# A nanobody against XisI, edit by edit

The starting design is a 116-residue nanobody that sits across a loop of its target, the XisI protein from Chloroflexota. CDR1 and CDR2 meet that loop, CDR3 reaches from it to a largely hydrophobic patch, and the framework touches a second loop. All structures and outcomes here are computed rather than measured, with each edit's effect inferred from a predicted interface.

Target: MDRIDDYVEVVRHAVADYANATTFQASTFFSQDDEHDIYSVIVVPDLPRPFPARVVVMARIVGENIVIDEDTTDRPLYEALLRRGIPREKIILAYAGEQPPASN

Starting design: EVQLVESGGGLVQAGGSLGLSCSASGLTFSSNAMGWYRQAPGKQREFVARITSSGSIVYADTVKGRFTISRDNAKNTVYLQMNSLKPEDTAVYYCSSIDEIHPQYWGQGTLVTVSS

This is the structural model for those sequences.
Amino acid sequence: MDRIDDYVEVVRHAVADYANATTFQASTFFSQDDEHDIYSVIVVPDLPRPFPARVVVMARIVGENIVIDEDTTDRPLYEALLRRGIPREKIILAYAGEQPPASN
Amino acid sequence: EVQLVESGGGLVQAGGSLGLSCSASGLTFSSNAMGWYRQAPGKQREFVARITSSGSIVYADTVKGRFTISRDNAKNTVYLQMNSLKPEDTAVYYCSSIDEIHPQYWGQGTLVTVSS
């Protein structure tokens, strides 16, 4: 996989799969911002709310990199991206403090 | 009722080591990811480490190489071994359990203070 447009479809599909997860007393929603290539799943707890609504996974395509801003899951998104053919060096685990290569 | 209880916090000199543990009850421990987070005064809670039910591990870059997360499913316990501690590691450390997609339960925290 060597084109950014191919990454968009792979990333979007991989993130969207998290909206199908079973959650205890909560709902999940896929959300995307196509203009900025941002894909996310948000969890919203049922009433009464024992925790706030929050981002479960969030990925952005930034230049040639896939930046994962959030992943709170038991099945890491980066592993799903690896299985779909995205090289590890293109994946930046921002939620863990990794930074993309300098391209200022 | 789900309960997560952290222990092992305390005062340690910079360069020292400290082991934290978190005992879980009221949940199916082996099916949950377990995570450690920390919160310094006046800062947001930040990710430290996570170990999934399948054994995959991710560390925050600031602790990689110094901290080790592990789990013992027979004891319903997750551990955080902290070596080469720095003053910036000073925080309240929280254990969390993740039921598939997000941290659903949190412990009350254990304070770690690293003095210079």
């Amino acid at each position: 996989m060597d084109r950014i447009d191919d990454y968009v479809e792979v990333v979007r599909h991989a993130v969207a799969d998290y909206a199908n997860a079973t959650t205890f007393q909560a709902s999940t929603f896929f959300s995307q911002d196509d203009e900025h290539d941002i894909y996310s799943v948000i969890v919203v707890p049922d009433l009464p709310r024992p925790f706030p609504a929050r981002v479960v996974v969030m990925a952005r395509i930034v230049g040639e990199n896939i930046v994962i801003d959030e992943d709170t899951t038991d099945r890491p998104l980066y592993e799903a991206l690896l299985r779909r053919g995205i090289p590890r060096e293109k994946i930046i685990l921002a939620y863990a403090g990794e930074q993309p290569p300098a391209s200022n | 009722e789900v309960q997560l209880v952290e222990s092992g916090g305390g005062l340690v000199q910079a360069g020292g080591s400290l082991g934290l543990s978190c005992s879980a009850s009221g949940l199916t421990f082996s099916s949950n990811a377990m995570g450690w987070y920390r919160q310094a005064p006046g800062k947001q809670r930040e990710f430290v480490a996570r170990i999934t039910s399948s054994g995959s591990i991710v560390y925050a870059d600031t602790v990689k190489g110094r901290f080790t997360i592990s789990r013992d499913n027979a004891k319903n316990t997750v551990y955080l071994q902290m070596n080469s501690l720095k003053p910036e590691d000073t925080a309240v450390y929280y254990c969390s359990s993740i039921d598939e997609i997000h941290p659903q339960y949190w412990g009350q925290g254990t304070l770690v203070t690293v003095s210079s």

Numbering is sequential along each chain, and residues are the binder's unless marked as the target's.

A33, T52, S53 and E100 gather around target D74, while R50 hydrogen-bonds to the backbone of target D71. I101 rests against target A21, T23, V56 and T73, and H102 against target V43 and F51. In the framework, F47 and D61 meet target A96, and K64 forms a salt bridge with target E98.

## 1. S53R

Is the S53R mutant predicted to bind worse than the starting design? Yes, it is worse. In CDR2, S53 hydrogen-bonds to target D74 through backbone and side chain, whereas arginine only grazes it. A short hydroxyl seems to suit this carboxylate better than a long, positive side chain. The start remains the working design.

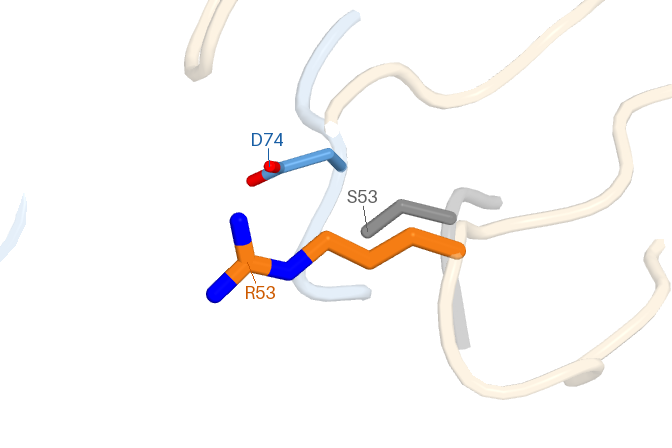
S53R beside target D74, with the old side chain gray, the new one orange and the target's residues blue. Here and below, any dashes link polar atoms that lie close in one sampled model; the text goes by what most predictions agree on, which may be fewer bonds.

## 2. A33G/D99N

What does A33G/D99N do to predicted binding? It strengthens it, and this mutant becomes the working design. In CDR1, alanine's packing against target D74 gives way to a hydrogen bond from the glycine backbone, perhaps because losing the methyl allows a closer approach.

In CDR3, D99 has no steady partner, but N99 bonds through its backbone to target R54 and T72. E100 also trades its backbone pairing with target D74 for a salt bridge to target R75. This mutant alone cannot divide the credit between the edits.

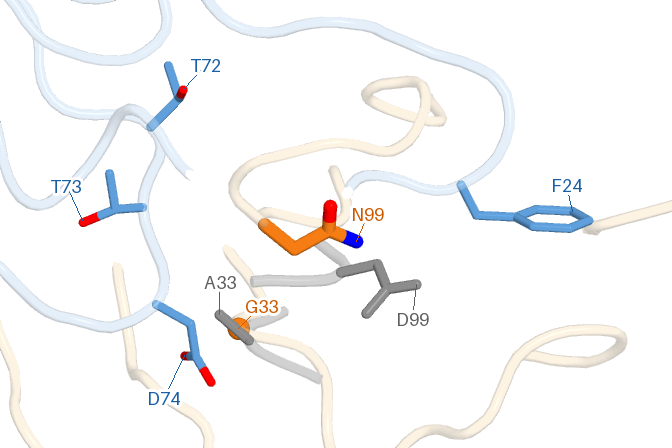
A33G/D99N with target F24, T72, T73 and D74.

## 3. S53R/P103K

Is S53R/P103K a predicted upgrade over the working design? No, it's a downgrade. Arginine now forms a salt bridge with target D74 and keeps the backbone bond, but the serine hydroxyl is gone, the pose shifts, and G33 loses its bond to that aspartate. In CDR3, lysine lies against target F51 as proline does. Opposite charges apparently do not make up for the disturbed fit, though either edit could be responsible.

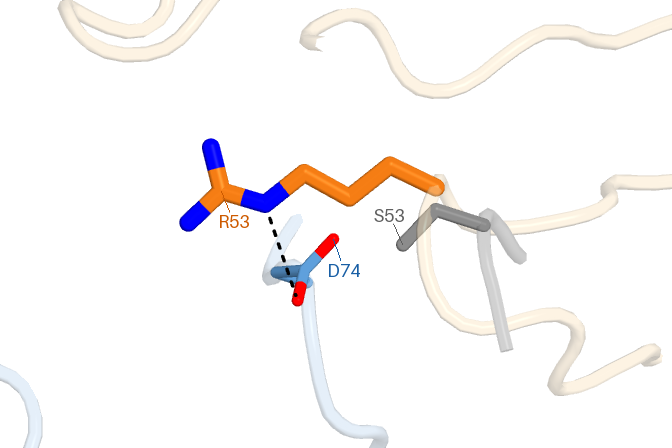
The S53R edit beside target D74.

## 4. N32G/S53Q

Could you tell me whether N32G/S53Q improves the modelled affinity? No, it drops sharply. Position 32 in CDR1 only brushes target D74 before and after. Glutamine at 53 keeps the backbone bond to that residue but not the side-chain one, and in the shifted pose I98 and N99 lose contacts with target T72. The missing hydroxyl is again a suspect, although glycine may also loosen CDR1.

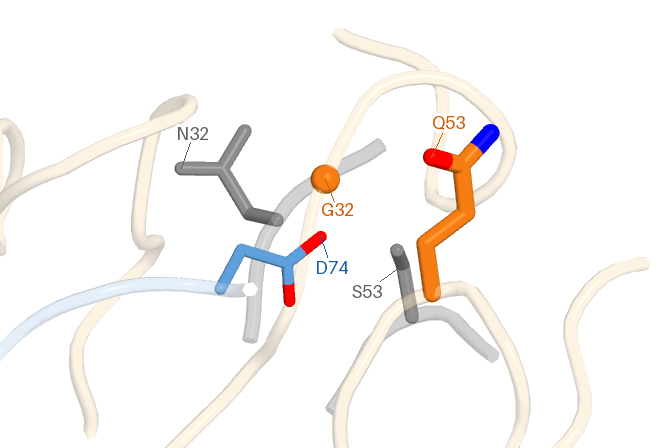
N32G/S53Q near target D74.

## 5. S53E/E100F

Does S53E/E100F tend to improve or spoil predicted binding? It spoils it badly. The mutant cannot be placed reliably on the target, so its contacts are unknown. The edits put a negative charge where serine bonds to the acidic target D74, and remove the CDR3 carboxylate that pairs with target R75. Either change could plausibly hurt.

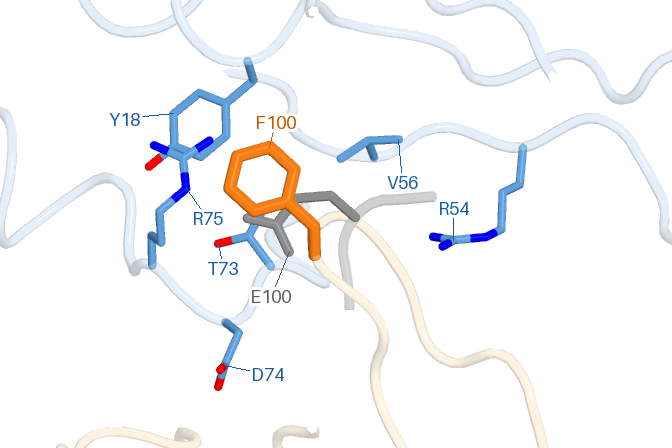
E100F, laid onto the earlier design's pose, with target Y18, R54, V56, T73, D74 and R75.

## 6. S31D

Is the S31D mutant expected to bind worse than the working design? No, it is about equivalent. Serine and aspartate at this CDR1 position both make only glancing contact with target D74, probably too slight for the added charge to matter. V58 picks up contact with target L93 to no evident benefit, and the edit is not kept.

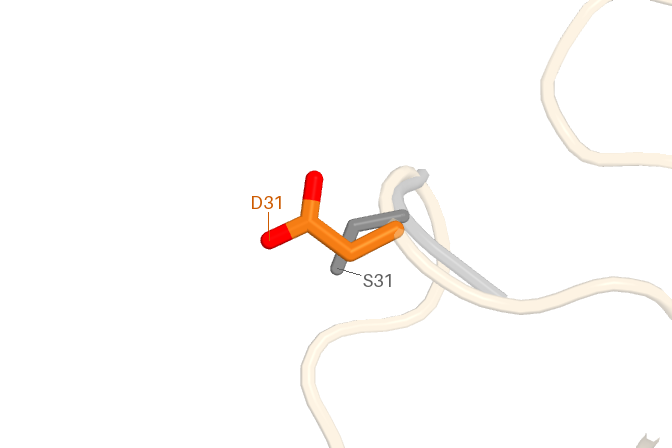
S31D, with no target residue close enough to be drawn.

## 7. G33I/P103D

What does G33I/P103D do to computed binding? It weakens it greatly. Isoleucine presses against target T73 and D74 in place of glycine's backbone bond, and aspartate exchanges proline's contact with target F51 for a salt bridge to target R54. Meanwhile I98, N99 and E100 lose contacts with target T72 or T73. Bulk at 33 may push CDR3 off the loop, but its effect cannot be separated from the new charge.

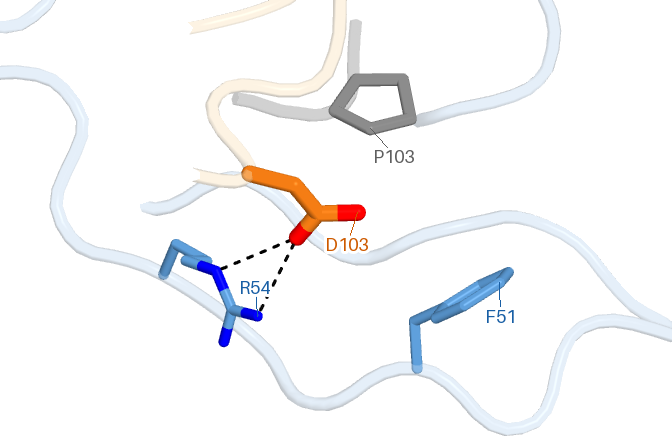
P103D with target F51 and R54.

## 8. E100S

Is E100S an upgrade for predicted binding? No, it's a sideways move, and E100 stays. Serine gives up the salt bridge to target R75 and the packing against target V56 and T73, bonding backbone to backbone with target D74 instead. Neighbouring contacts rearrange, with I101 gaining a bond to target T72 as N99 loses one. The salt bridge therefore looks dispensable.

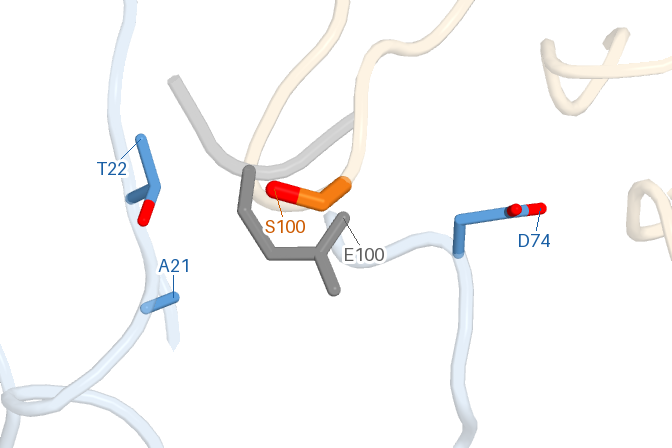
E100S with target A21, T22 and D74, the old binder laid onto the new pose.

## 9. R50G/H102Y

Can you say whether R50G/H102Y improves the predicted affinity? No, it falls steeply. No trustworthy pose emerges, so only the old contacts offer clues. In CDR2, R50 holds target D71 by a salt bridge and a bond to its backbone, and glycine has no side chain for either job. Tyrosine adds bulk in CDR3, where H102 bonds to target R54 through its own backbone. Both edits may contribute.

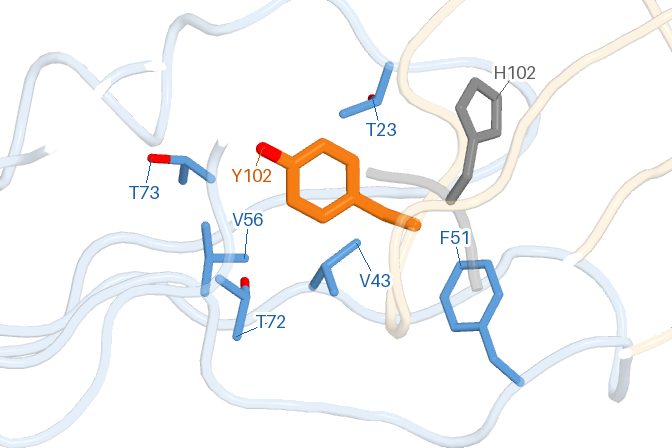
H102Y with target T23, V43, F51, V56, T72 and T73.

## 10. H102E

Would H102E be expected to improve or spoil binding? It tends to spoil it. Histidine's backbone bond to target R54 is replaced by glutamate contacts with target T23 and F24, including a bond to the latter's backbone. The pose shifts, I98 and N99 lose contacts with target T72, and F47 leaves target Y95. A carboxylate may be a poor match so near the hydrophobic patch.

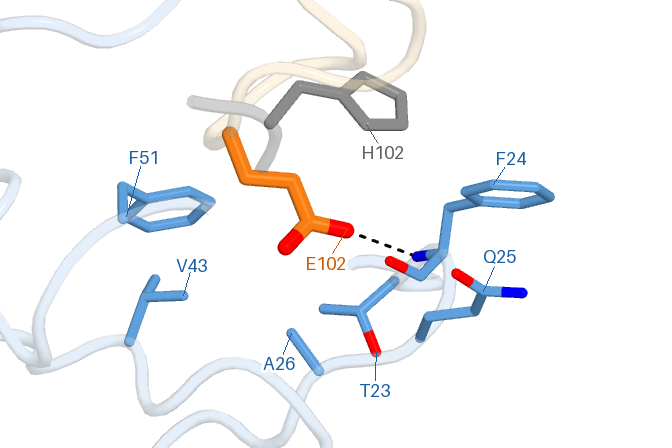
H102E with target T23, F24, Q25, A26, V43 and F51.

## 11. R50H/P103Y

Is the R50H/P103Y mutant modelled as a worse binder than the working design? Yes, it is worse. Histidine, shorter than arginine and mostly neutral, loses the hold on target D71 and merely skims target T73. Tyrosine preserves proline's contact with target F51. That points toward position 50, though neither edit is tested alone.

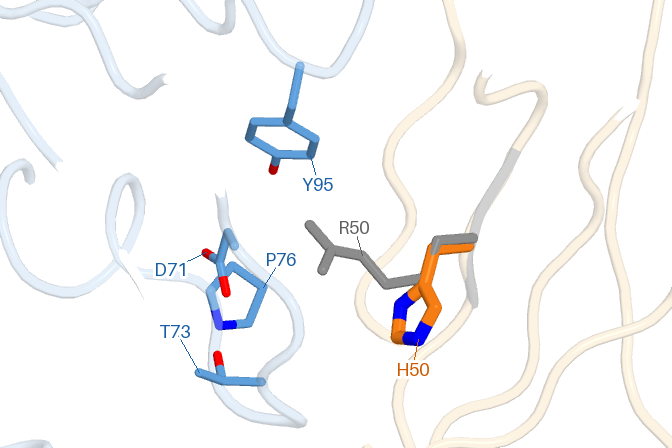
R50H with target D71, T73, P76 and Y95.

## 12. H102G

What does H102G do to predicted binding? It strengthens it, and the edit joins A33G/D99N in the working design. Glycine loses the backbone bond to target R54 and itself makes little contact. The gains lie elsewhere: R50 settles against target T72, while I98 and the N99 backbone move from target T72 to target D74. Removing the side chain probably gives CDR3 the room or flexibility to reseat itself.

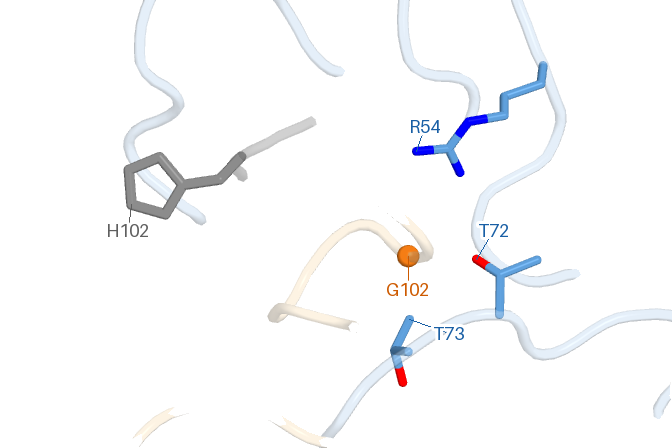
H102G with target R54, T72 and T73, the old binder laid onto the new pose.

## 13. T52R

Is T52R a predicted upgrade over the new working design? No, it's a large downgrade. Arginine retains this CDR2 threonine's contacts with target D74 and P76, and adds a bond to the backbone of target T73. However, S56 loses its hydrogen bond to target E79. Crowding by the long side chain is possible, but the contacts do not fully explain so large a fall.

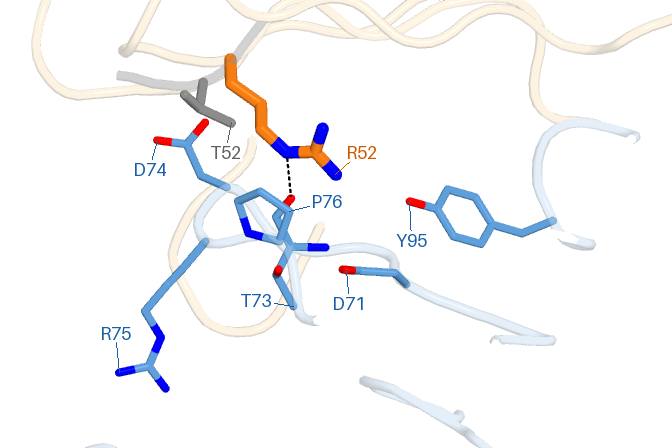
T52R with target D71, T73, D74, R75, P76 and Y95.

## 14. N99E/Q104T

Could you tell me whether N99E/Q104T improves the computed affinity? No, it drops. Glutamate loses N99's backbone pairing with target D74 and finds no steady substitute, although E100 takes up that pairing. Threonine bonds to target R54, which Q104 scarcely reaches, but the backbones of I101 and P103 let go of that arginine. Together these CDR3 edits seem to trade a well-seated backbone for a less useful side-chain bond.

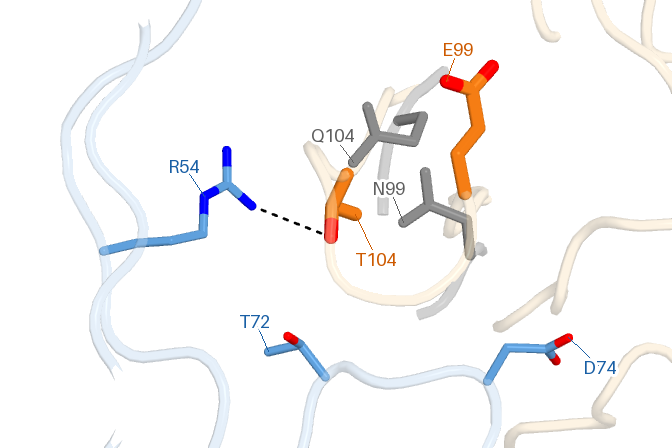
N99E/Q104T with target R54, T72 and D74.

## 15. I57S

Does I57S tend to improve or spoil modelled binding? It tends to spoil it. Either residue at this CDR2 position only grazes target Y78, and R50 even gains a bond to the backbone of target T73. The contacts do not explain the loss. Isoleucine might help support the shape of CDR2.

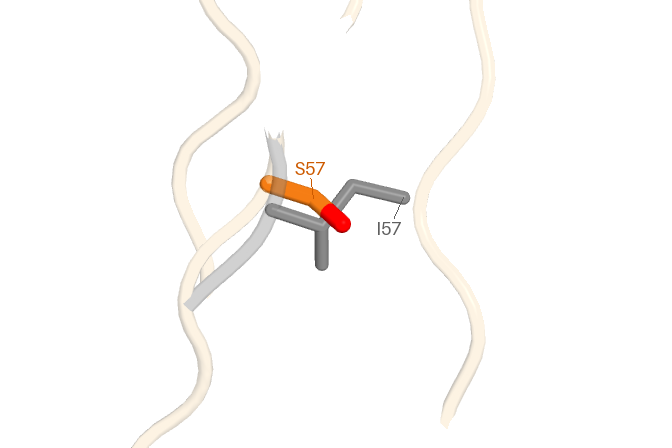
I57S, with no target residue near enough to appear.

## 16. G33L/Y59R

Is the G33L/Y59R mutant predicted to bind worse than the working design? Yes, it is worse. Leucine leans on target T72 and lacks glycine's backbone bond to target D74, while R50 leaves target T72 and gains a salt bridge with target E70. Position 59 in CDR2 stays at the fringe of target A96. As with isoleucine, bulk at 33 is a likely cause, though again a second edit accompanies it.

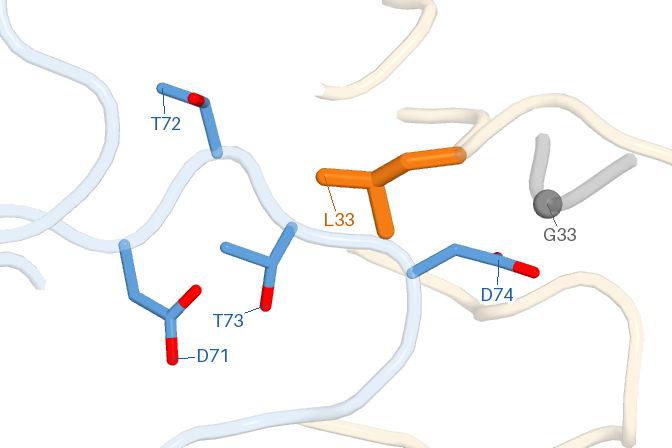
G33L with target D71, T72, T73 and D74.

## 17. I57N

What does I57N do to expected binding? It weakens it. The faint contact with target Y78 disappears, and nothing else at the interface visibly accounts for the result. Since serine and asparagine both fall short, the hydrophobic, branched isoleucine may matter within the nanobody itself.

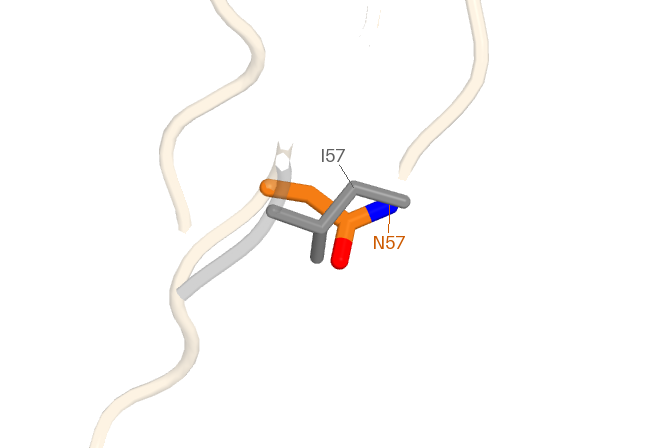
I57N, with no target residue within drawing distance.

## 18. N99D

Is N99D an upgrade for modelled binding? No, it's a sideways move, and N99 stays. Restoring the original aspartate preserves the backbone pairing with target D74, and E100 gains contact with target R75. These similarly shaped side chains appear interchangeable here. That hints that A33G drives the gain in mutant 2, although H102G has since changed the setting.

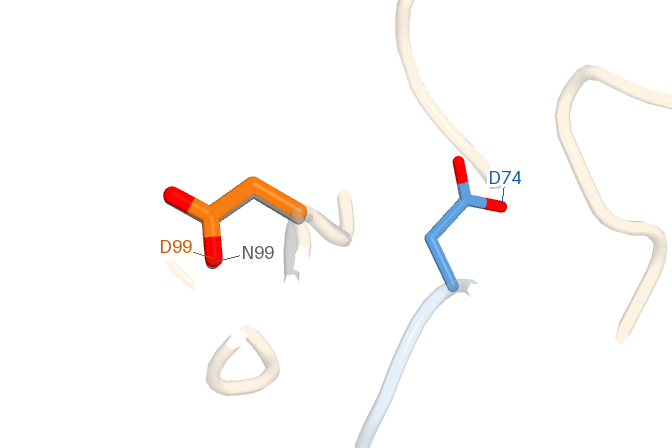
N99D beside target D74.

## 19. I98T/P103I

Can you say whether I98T/P103I improves the predicted affinity? Yes, it improves, and both CDR3 edits are kept. Threonine maintains isoleucine's contacts with target T73 and D74, and also touches target T72 and hydrogen-bonds to its backbone. Isoleucine at 103 leaves proline's partners, target R54 and T72, for the hydrophobic target V43 and F51.

Between them, G102 gains a backbone bond to target T72, and I101 reaches target T28 while losing its bond to target R54. Each new side chain seems suited to its surroundings, but the credit belongs to the pair.

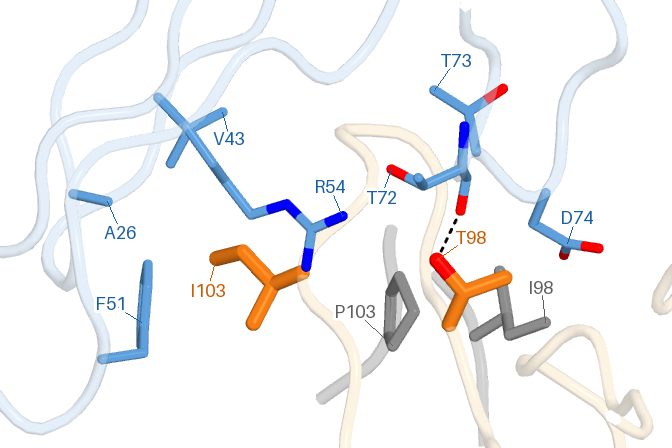
I98T/P103I with target A26, V43, F51, R54, T72, T73 and D74.

## Which design comes out best?

Mutant 19, carrying A33G/I98T/D99N/H102G/P103I, is predicted to bind far better than the start, with a confidently modelled interface.

Final design: EVQLVESGGGLVQAGGSLGLSCSASGLTFSSNGMGWYRQAPGKQREFVARITSSGSIVYADTVKGRFTISRDNAKNTVYLQMNSLKPEDTAVYYCSSTNEIGIQYWGQGTLVTVSS

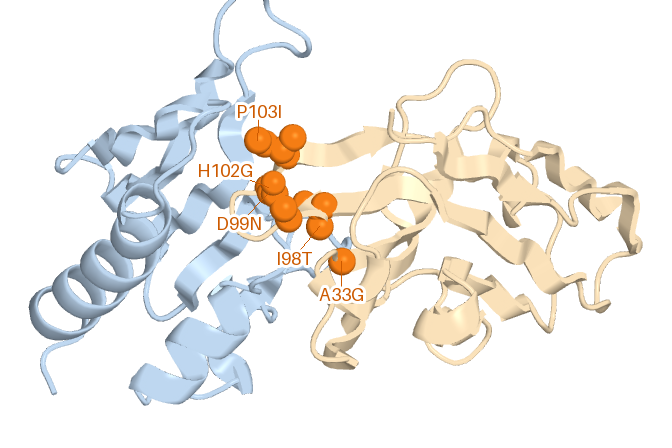
The whole final complex, with the target pale blue, the binder pale orange and the side chains that differ from the start as orange spheres.

## What does this target want from a binder?

The predictions favor a close fit around target D71 to P76, especially target D74. That means glycine at 33 for a backbone bond, a compact threonine at 52, serine at 53 for its hydroxyl, and asparagine or aspartate at 99. Arginine suits position 50, where it reaches target D71.

In CDR3, they favor glycine at 102, along with a small polar threonine at 98 paired with a hydrophobic isoleucine at 103 against target V43 and F51. Isoleucine is preferred at 57 despite its slight contact, while 31 and 100 tolerate the single edits tried. The framework's F47, D61 and K64 hold target Y95 to E98, S56 bonds to target E79, and I101 lies against target T23 and T28, but none of these positions is varied.

The predictions disfavor long side chains at 52 and 53, even positive ones facing target D74, as well as small polar residues at 57 and glutamate at 102. Bulk at 33, replacing R50 and charge at 103 also look unfavorable, though that evidence comes only from paired edits.